Student: The target is the cytochrome c-550-like protein from Synechococcus sp.

Target sequence: RIDPYVSHYLRTTEPIELPWDAEGHMLTFTPEQLTDGKNRFQSACLNCHVGGSTLPAPNISLSLKDLRGATPPRDTIQALVEYQRDPRSYDGTEVSYGCRPVPPSWMDDEALRNLAAFILRAAQVAPGWGSNAIGGG

Starting minibinder: DRAAFNDLKALVDEYSAIENPTIEDLEELLKKMRKLMKKHGARAFMASPDQSPEWKELFKRYRKLLIQYEELRWKLYQ

Here is the predicted structure of the unmutated complex.
């Protein structure tokens, strides 16, 4: 089953390709895989990352700009999976204690790729993702 | 931590009592939640697979409010 958010706001009704790494390798994700990723985001990430924001540290969001500004850049599936397994500070220099690692016993590699795919696709195309501001109001 | 649980429960109870909350109501919830995260540390409020049944239910109630907020925001961005 495909979540209406995935079909409407992520504009995903057919399989899409997302970057695996910064070297041009791509992975294909179905709308069903993005829906799985969204469900996992709700259960594991939403408490802090509502709308792609970051409640504890609002100056660093899950927007595409902020993902790309990390060290290493986190705008690929591989980089997001690595972060989620072993969270690092935004500049990459130390372990982050602001986020919980996601071990394989919680989410296997396929599940974690789906989670990363939801985050990255939302960052690429979802209106307002990462903003603390209310549009129009 | 029992203090973190009690603080989040009070916050969730307050906003769950609002029938048809506005986006402004839910923005205020988020401001208060940020303060709780500063008070107790953000890790106190992270979901995990081994969380107690009481935390699991409280987090479901909290996330219901967050999903309402997201839905109201999505309407503004259409």
């Amino acid at each position: 089953r495909i979540d209406p958010y995935v079909s409407h706001y992520l504009r995903t009704t057919e399989p899409i390709e997302l970057p695996w790494d910064a070297e041009g390798h791509m992975l294909t994700f179905t709308p069903e895989q993005l829906t799985d990723g969204k469900n996992r985001f709700q259960s594991a990430c939403l408490n802090c990352h509502v709308g792609g924001s970051t409640l504890p540290a609002p100056n660093i969001s899950l927007s595409l700009k902020d993902l790309r500004g990390a060290t290493p850049p986190r705008d690929t599936i591989q980089a997001l999976v690595e972060y989620q397994r072993d969270p690092r500070s935004y500049d990459g220099t130390e372990v982050s204690y602001g986020c919980r690692p996601v071990p394989p016993s919680w989410m296997d590699d396929e599940a974690l790729r789906n989670l990363a795919a939801f985050i990255l696709r939302a960052a690429q195309v979802a209106p307002g993702w990462g903003s603390n501001a209310i549009g129009g109001g | 931590d029992r203090a973190a649980f009690n603080d989040l429960k009070a916050l969730v109870d307050e906003y769950s009592a609002i029938e048809n909350p506005t986006i402004e109501d839910l923005e205020e919830l988020l401001k208060k939640m940020r303060k709780l995260m500063k008070k107790h540390g953000a890790r106190a409020f992270m979901a995990s697979p081994d969380q107690s049944p009481e935390w699991k239910e409280l987090f479901k109630r909290y996330r219901k409010l967050l999903i309402q907020y997201e839905e109201l925001r999505w309407k503004l961005y259409q």

Tutor: All structures and binding changes here come from computation, and none has been checked by experiment.

Student: What do Tyr62Met, Ile67Leu and Tyr69Val do in the binder's third helix?

Tutor: Predicted affinity falls, so the starting design remains the template. Met62 still touches target Asn47 but loses tyrosine's hydrogen bond to its backbone. Leu67 adds target Leu46, and Val69 keeps its predecessor's partners. The lost bond may matter, though the swaps cannot be judged separately.

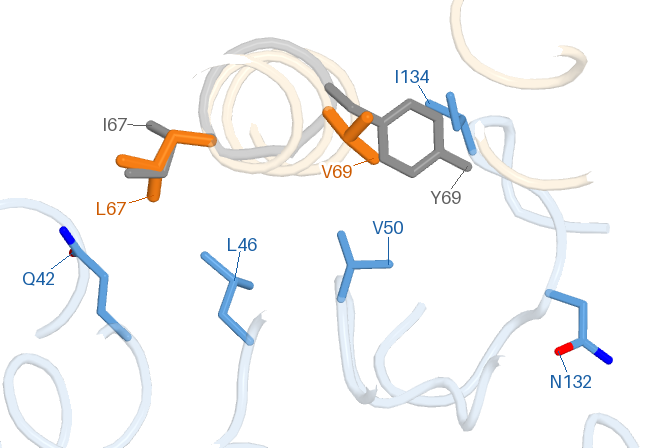
Tyr69Val and Ile67Leu, with old side chains gray, new ones orange, and target residues including Leu46, Val50 and Ile134 blue. These views use one predicted model apiece and draw its polar contacts as dashes; the discussion ignores those that don't recur across predictions.

Student: And Met37Phe, in the second helix?

Tutor: It is predicted to improve binding and enters the template. Phenylalanine meets the same target residues as methionine: Cys48, Leu55 and Pro56. A broad, rigid ring probably fills this nonpolar patch better than a flexible chain.

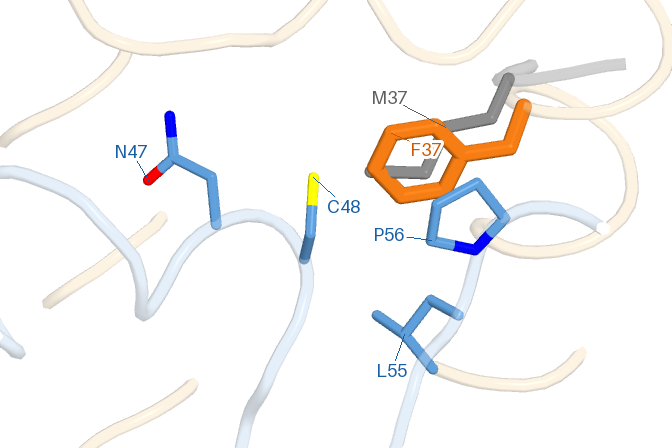
Met37Phe beside target Cys48, Leu55 and Pro56.

Student: What about Arg43Ala, in the loop after that helix?

Tutor: Predicted affinity holds steady, and the template stays. Arginine lies against target Tyr97 and hydrogen-bonds to the backbone there and at Cys99, while alanine makes no lasting contact. Those bonds apparently add little, perhaps because water can replace them.

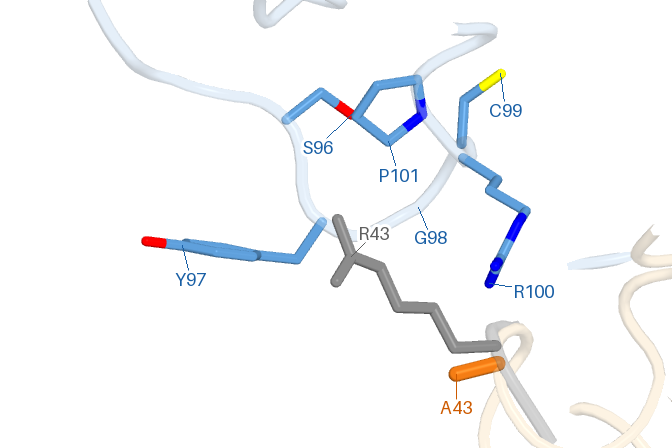
Arg43Ala beside target Tyr97, Cys99 and Arg100.

Student: How about Ala44Pro in the loop, with Trp74Phe in the third helix?

Tutor: The predicted effect is neutral, so the pair is set aside. Neither residue at binder position 44 steadily touches the target. The smaller ring at 74 stays against target Tyr9 but loses Tyr5.

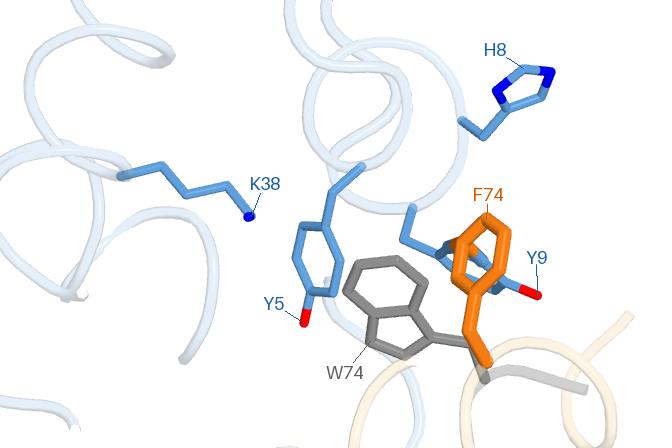
Trp74Phe near target Tyr5, His8 and Tyr9.

Student: What does Glu27Thr do in the second helix?

Tutor: It leaves predicted binding about the same and is not kept. Contact shifts from target Ile134 to neighboring Ala133, suggesting that the binder needs neither glutamate's reach nor its charge here.

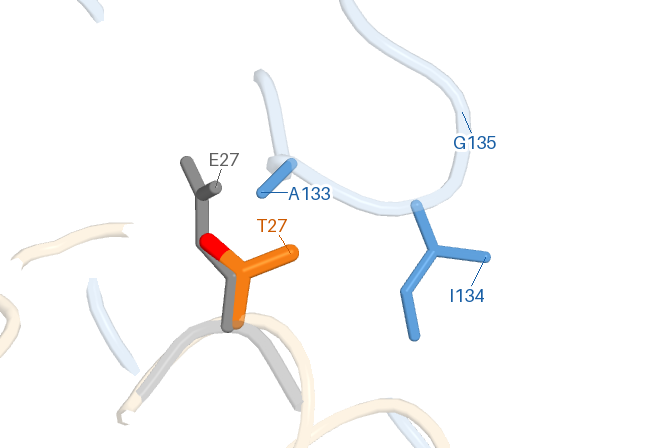
Glu27Thr beside target Ala133 and Ile134.

Student: Suppose a round pairs Arg34Tyr in the second helix with Tyr77Arg in the third?

Tutor: That is predicted to impair binding, so both are dropped. Position 34 trades target Leu55 for Pro58 and Ile134. Arg77 keeps target Gly128 but loses Pro127. Aromatic rings sit well against proline, so that loss could contribute, though either swap may be responsible.

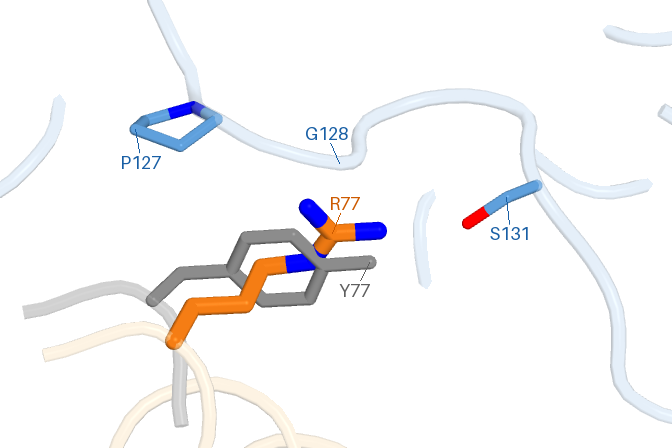
Tyr77Arg beside target Pro127 and Gly128.

Student: What if Trp74Phe comes with the loop swap Met46Ala?

Tutor: Predicted affinity rises slightly, and both join the template. Methionine rests against target Cys99 and Arg100, whereas alanine only grazes target Asn47 and Arg100. This time Phe74 retains both target Tyr5 and Tyr9. The contacts do not readily explain the small gain.

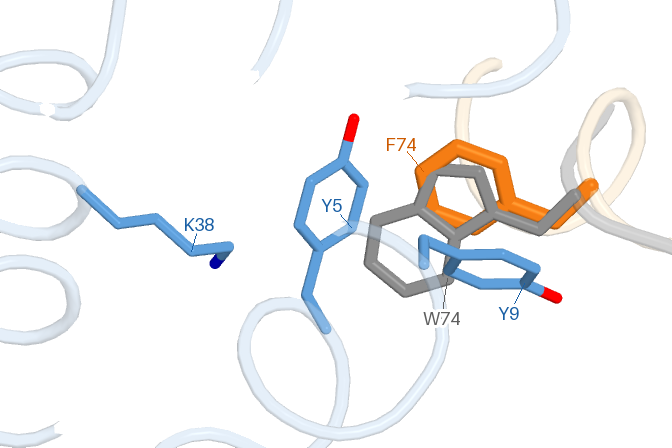
Trp74Phe beside target Tyr5 and Tyr9.

Student: What comes of Glu19Asp and Ser52Pro in the loops, plus Arg73His in the third helix?

Tutor: The predicted effect is positive, and all three are carried forward. Position 73 leaves target Ile134 to nestle against Gly128 and Asn132, hydrogen-bonding to the Gly128 backbone. Binder Phe74 also gains target Pro127 and Trp129. Compact histidine may fit this target loop better. Positions 19 and 52 have no steady target contact before or after, but could act indirectly, with proline stiffening its loop, for example.

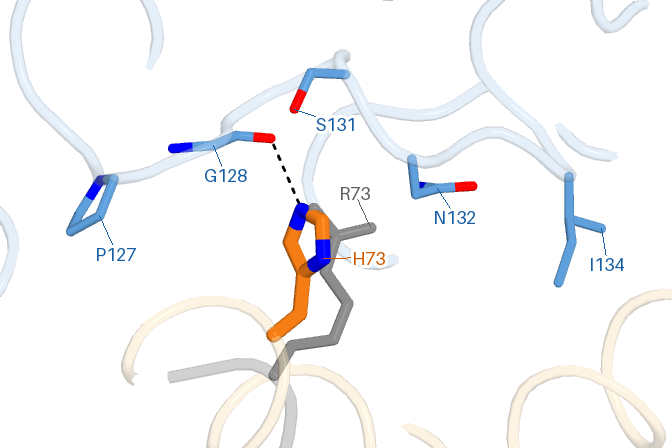
Arg73His among target Gly128, Asn132 and Ile134.

Student: And Arg43Tyr with Tyr77Gln?

Tutor: Predicted affinity hardly moves, so the template stands. Tyr43 stretches along target residues 97 to 100, keeping the hydrogen bond to the Cys99 backbone. Gln77 preserves contact with target Pro127 and Gly128, so a ring may be unnecessary there.

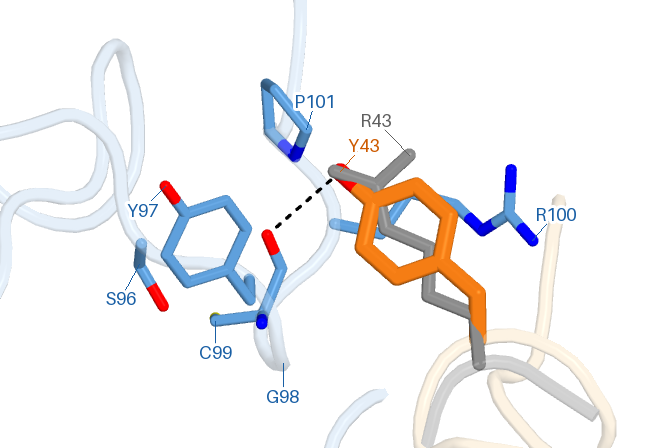
Arg43Tyr along target Tyr97 through Arg100.

Student: How do Glu27Gln and the charge reversal Arg43Glu fare?

Tutor: No real change in binding is predicted, and neither is adopted. Gln27 keeps target Ile134 and adds a hydrogen bond to the Ala133 backbone. Glu43 loses arginine's bonds and only brushes target Tyr97 and Arg100, so offering Arg100 an opposite charge brings no evident reward.

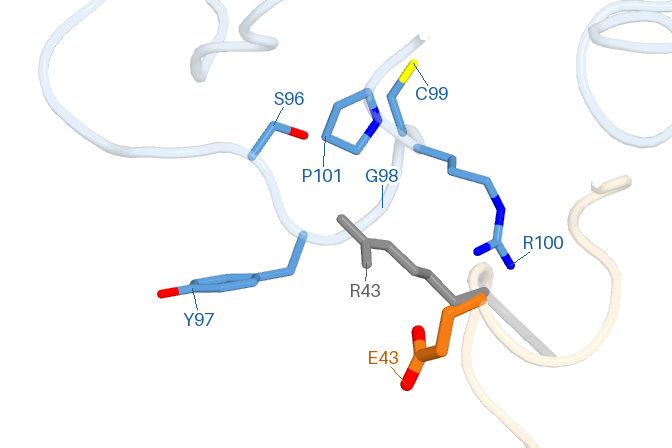
Arg43Glu near target Tyr97 and Arg100.

Student: What about Pro49Tyr in the loop and Lys75Trp in the third helix?

Tutor: Their predicted effect is negligible, leaving the template as it is. Tyr49 leans on target Trp106 as proline does, and Trp75, like lysine, scarcely reaches target Tyr9. The bigger side chains find no new partners.

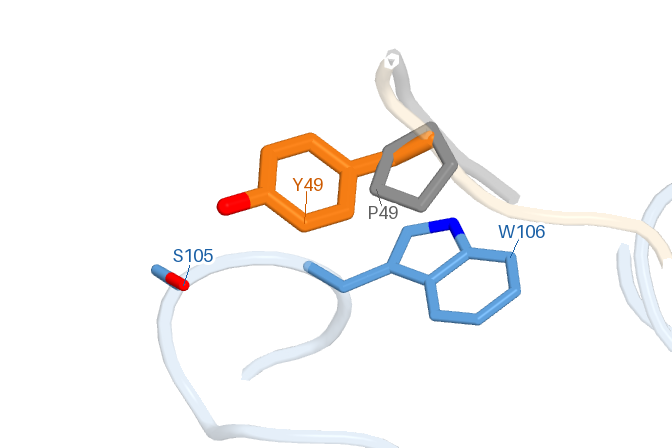
Pro49Tyr beside target Ser105 and Trp106.

Student: And Ala47Pro in the loop, with Ile67Ser and Glu71Asp in the third helix?

Tutor: Predicted affinity stays level, and none is retained. Pro47 keeps alanine's backbone hydrogen bond to target Arg100 and adds contact with target Ala44 and Asn47. Ser67 largely withdraws from target Leu46, while Asp71 turns a faint contact with target Tyr9 into a hydrogen bond. Gains and losses may cancel.

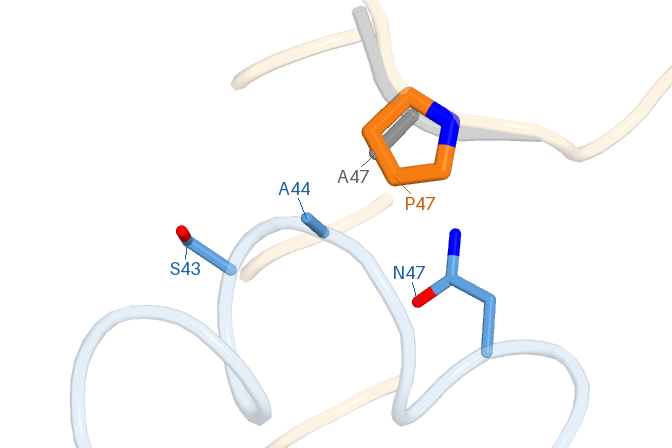
Ala47Pro beside target Ala44 and Asn47.

Student: What happens with Ala47Ile and, at the binder's tip, Gln78Asn?

Tutor: Predicted affinity falls sharply, and both are discarded. Ile47 reaches target Ala44 and Trp106, but its backbone no longer bonds to target Arg100. The shorter Asn78 loses the hydrogen bond to target His8 and lies against Tyr9 and Pro127. A branched side chain may displace the binder's loop, although the tip could also be to blame.

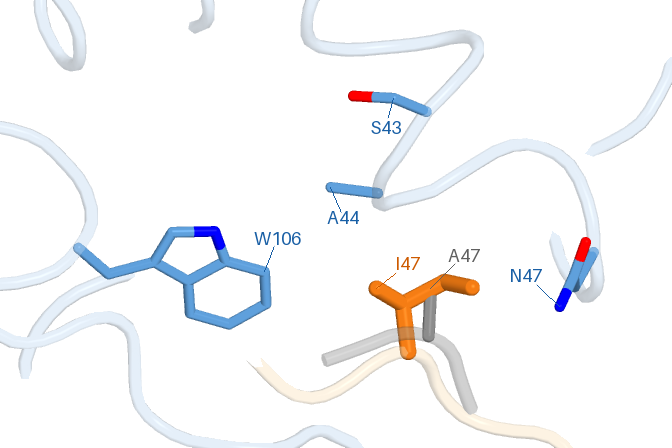
Ala47Ile near target Ala44 and Trp106.

Student: What about a round of Arg43Gly, His73Phe and Phe74Trp?

Tutor: The predicted effect is negative, so the template is unchanged. Phenylalanine's ring cannot make histidine's hydrogen bond to target Gly128, and Trp74 loses target Pro127 and Trp129. Gly43 gives up arginine's bonds and just skims target Gly98. Since position 43 tolerates other swaps, I suspect the helix pair, though glycine could also loosen the loop.

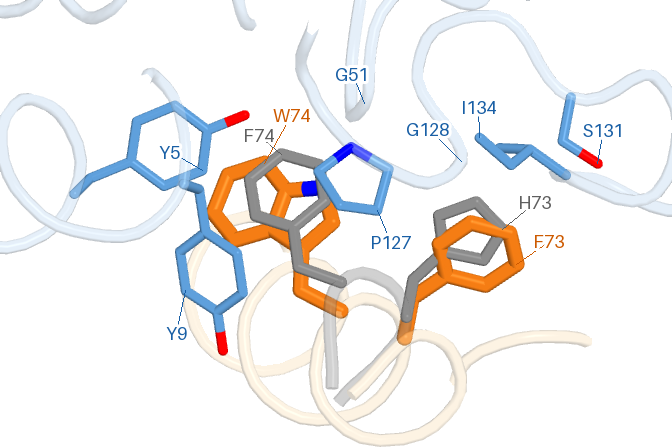
His73Phe and Phe74Trp among target Tyr5, Tyr9, Pro127 and Gly128.

Student: And Leu30Met in the second helix, with Glu70Tyr in the third?

Tutor: They are predicted to impair binding severely, and neither stays. Leucine touches target Val50, Leu55 and Ile134, while methionine keeps only Leu55. Tyr70 hydrogen-bonds to target Tyr5 and the Pro127 backbone, but forfeits glutamate's contact with target Val50 and its bond to the Gly51 backbone. Both swaps let go of Val50, which may explain why the new bonds fail to compensate.

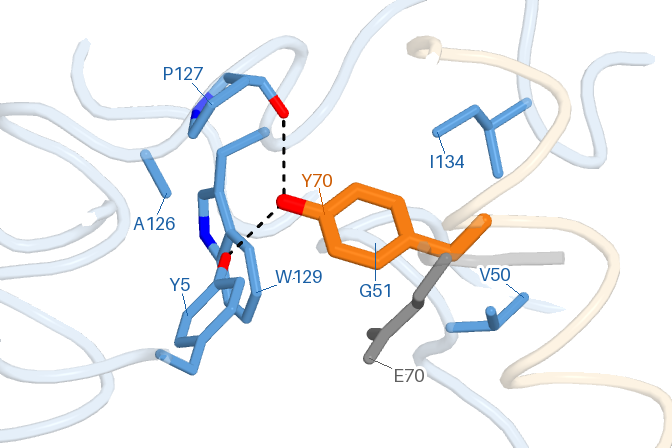
Glu70Tyr among target Tyr5, Val50, Gly51 and Pro127.

Student: What does Ala42Phe do in the loop?

Tutor: Predicted binding is much the same, so alanine stays. The ring keeps target Pro56 and Gly98 and adds Tyr97. Binder Ala47 loses its bond to target Arg100, perhaps offsetting that gain.

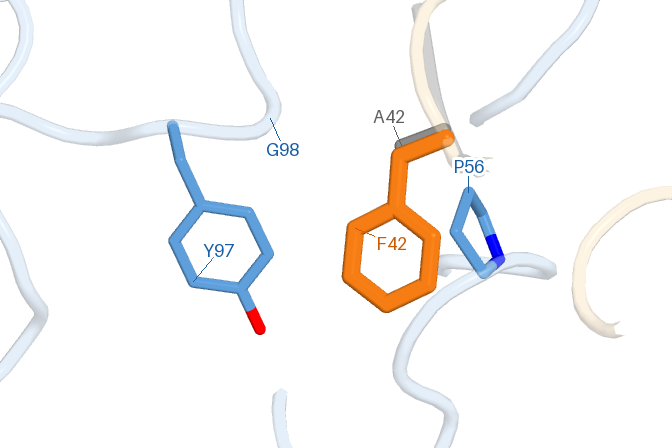
Ala42Phe beside target Pro56, Tyr97 and Gly98.

Student: Which design comes out best overall?

Tutor: The template carrying Glu19Asp, Met37Phe, Met46Ala, Ser52Pro, Arg73His and Trp74Phe, whose predicted binding is far better than the starting design's.

Its sequence: DRAAFNDLKALVDEYSAIDNPTIEDLEELLKKMRKLFKKHGARAFAASPDQPPEWKELFKRYRKLLIQYEELHFKLYQ

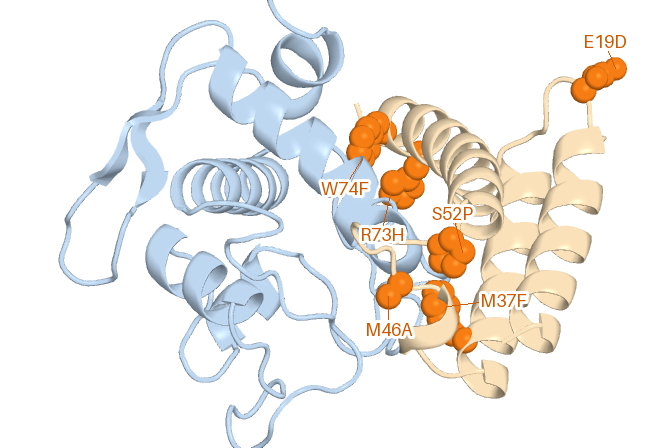
The final complex, with the target pale blue, the binder pale orange and side chains changed from the start as orange spheres.

Student: So what does this target want from a binder?

Tutor: The predictions favor nonpolar cover for target Cys48, Val50, Leu55 and Pro56, supplied by binder Leu30, Phe37 and Leu66. Phe37 is the only gain traced to a single swap. They also favor side chains that hydrogen-bond to the target's backbone: binder Tyr62 to Asn47, Glu70 to Gly51 and His73 to Gly128. Alongside His73, phenylalanine at 74 appears to suit target Tyr5, Tyr9, Pro127 and Trp129.

Binder positions 27 and 43 are permissive, and extra bulk at 42, 49 or 75 brings no predicted benefit. Above all, the predictions argue against Ala47Ile with Gln78Asn, and Leu30Met with Glu70Tyr. Because those swaps come in pairs, the cautious choice is a compact residue at 47, glutamine at 78, leucine at 30 and glutamate at 70.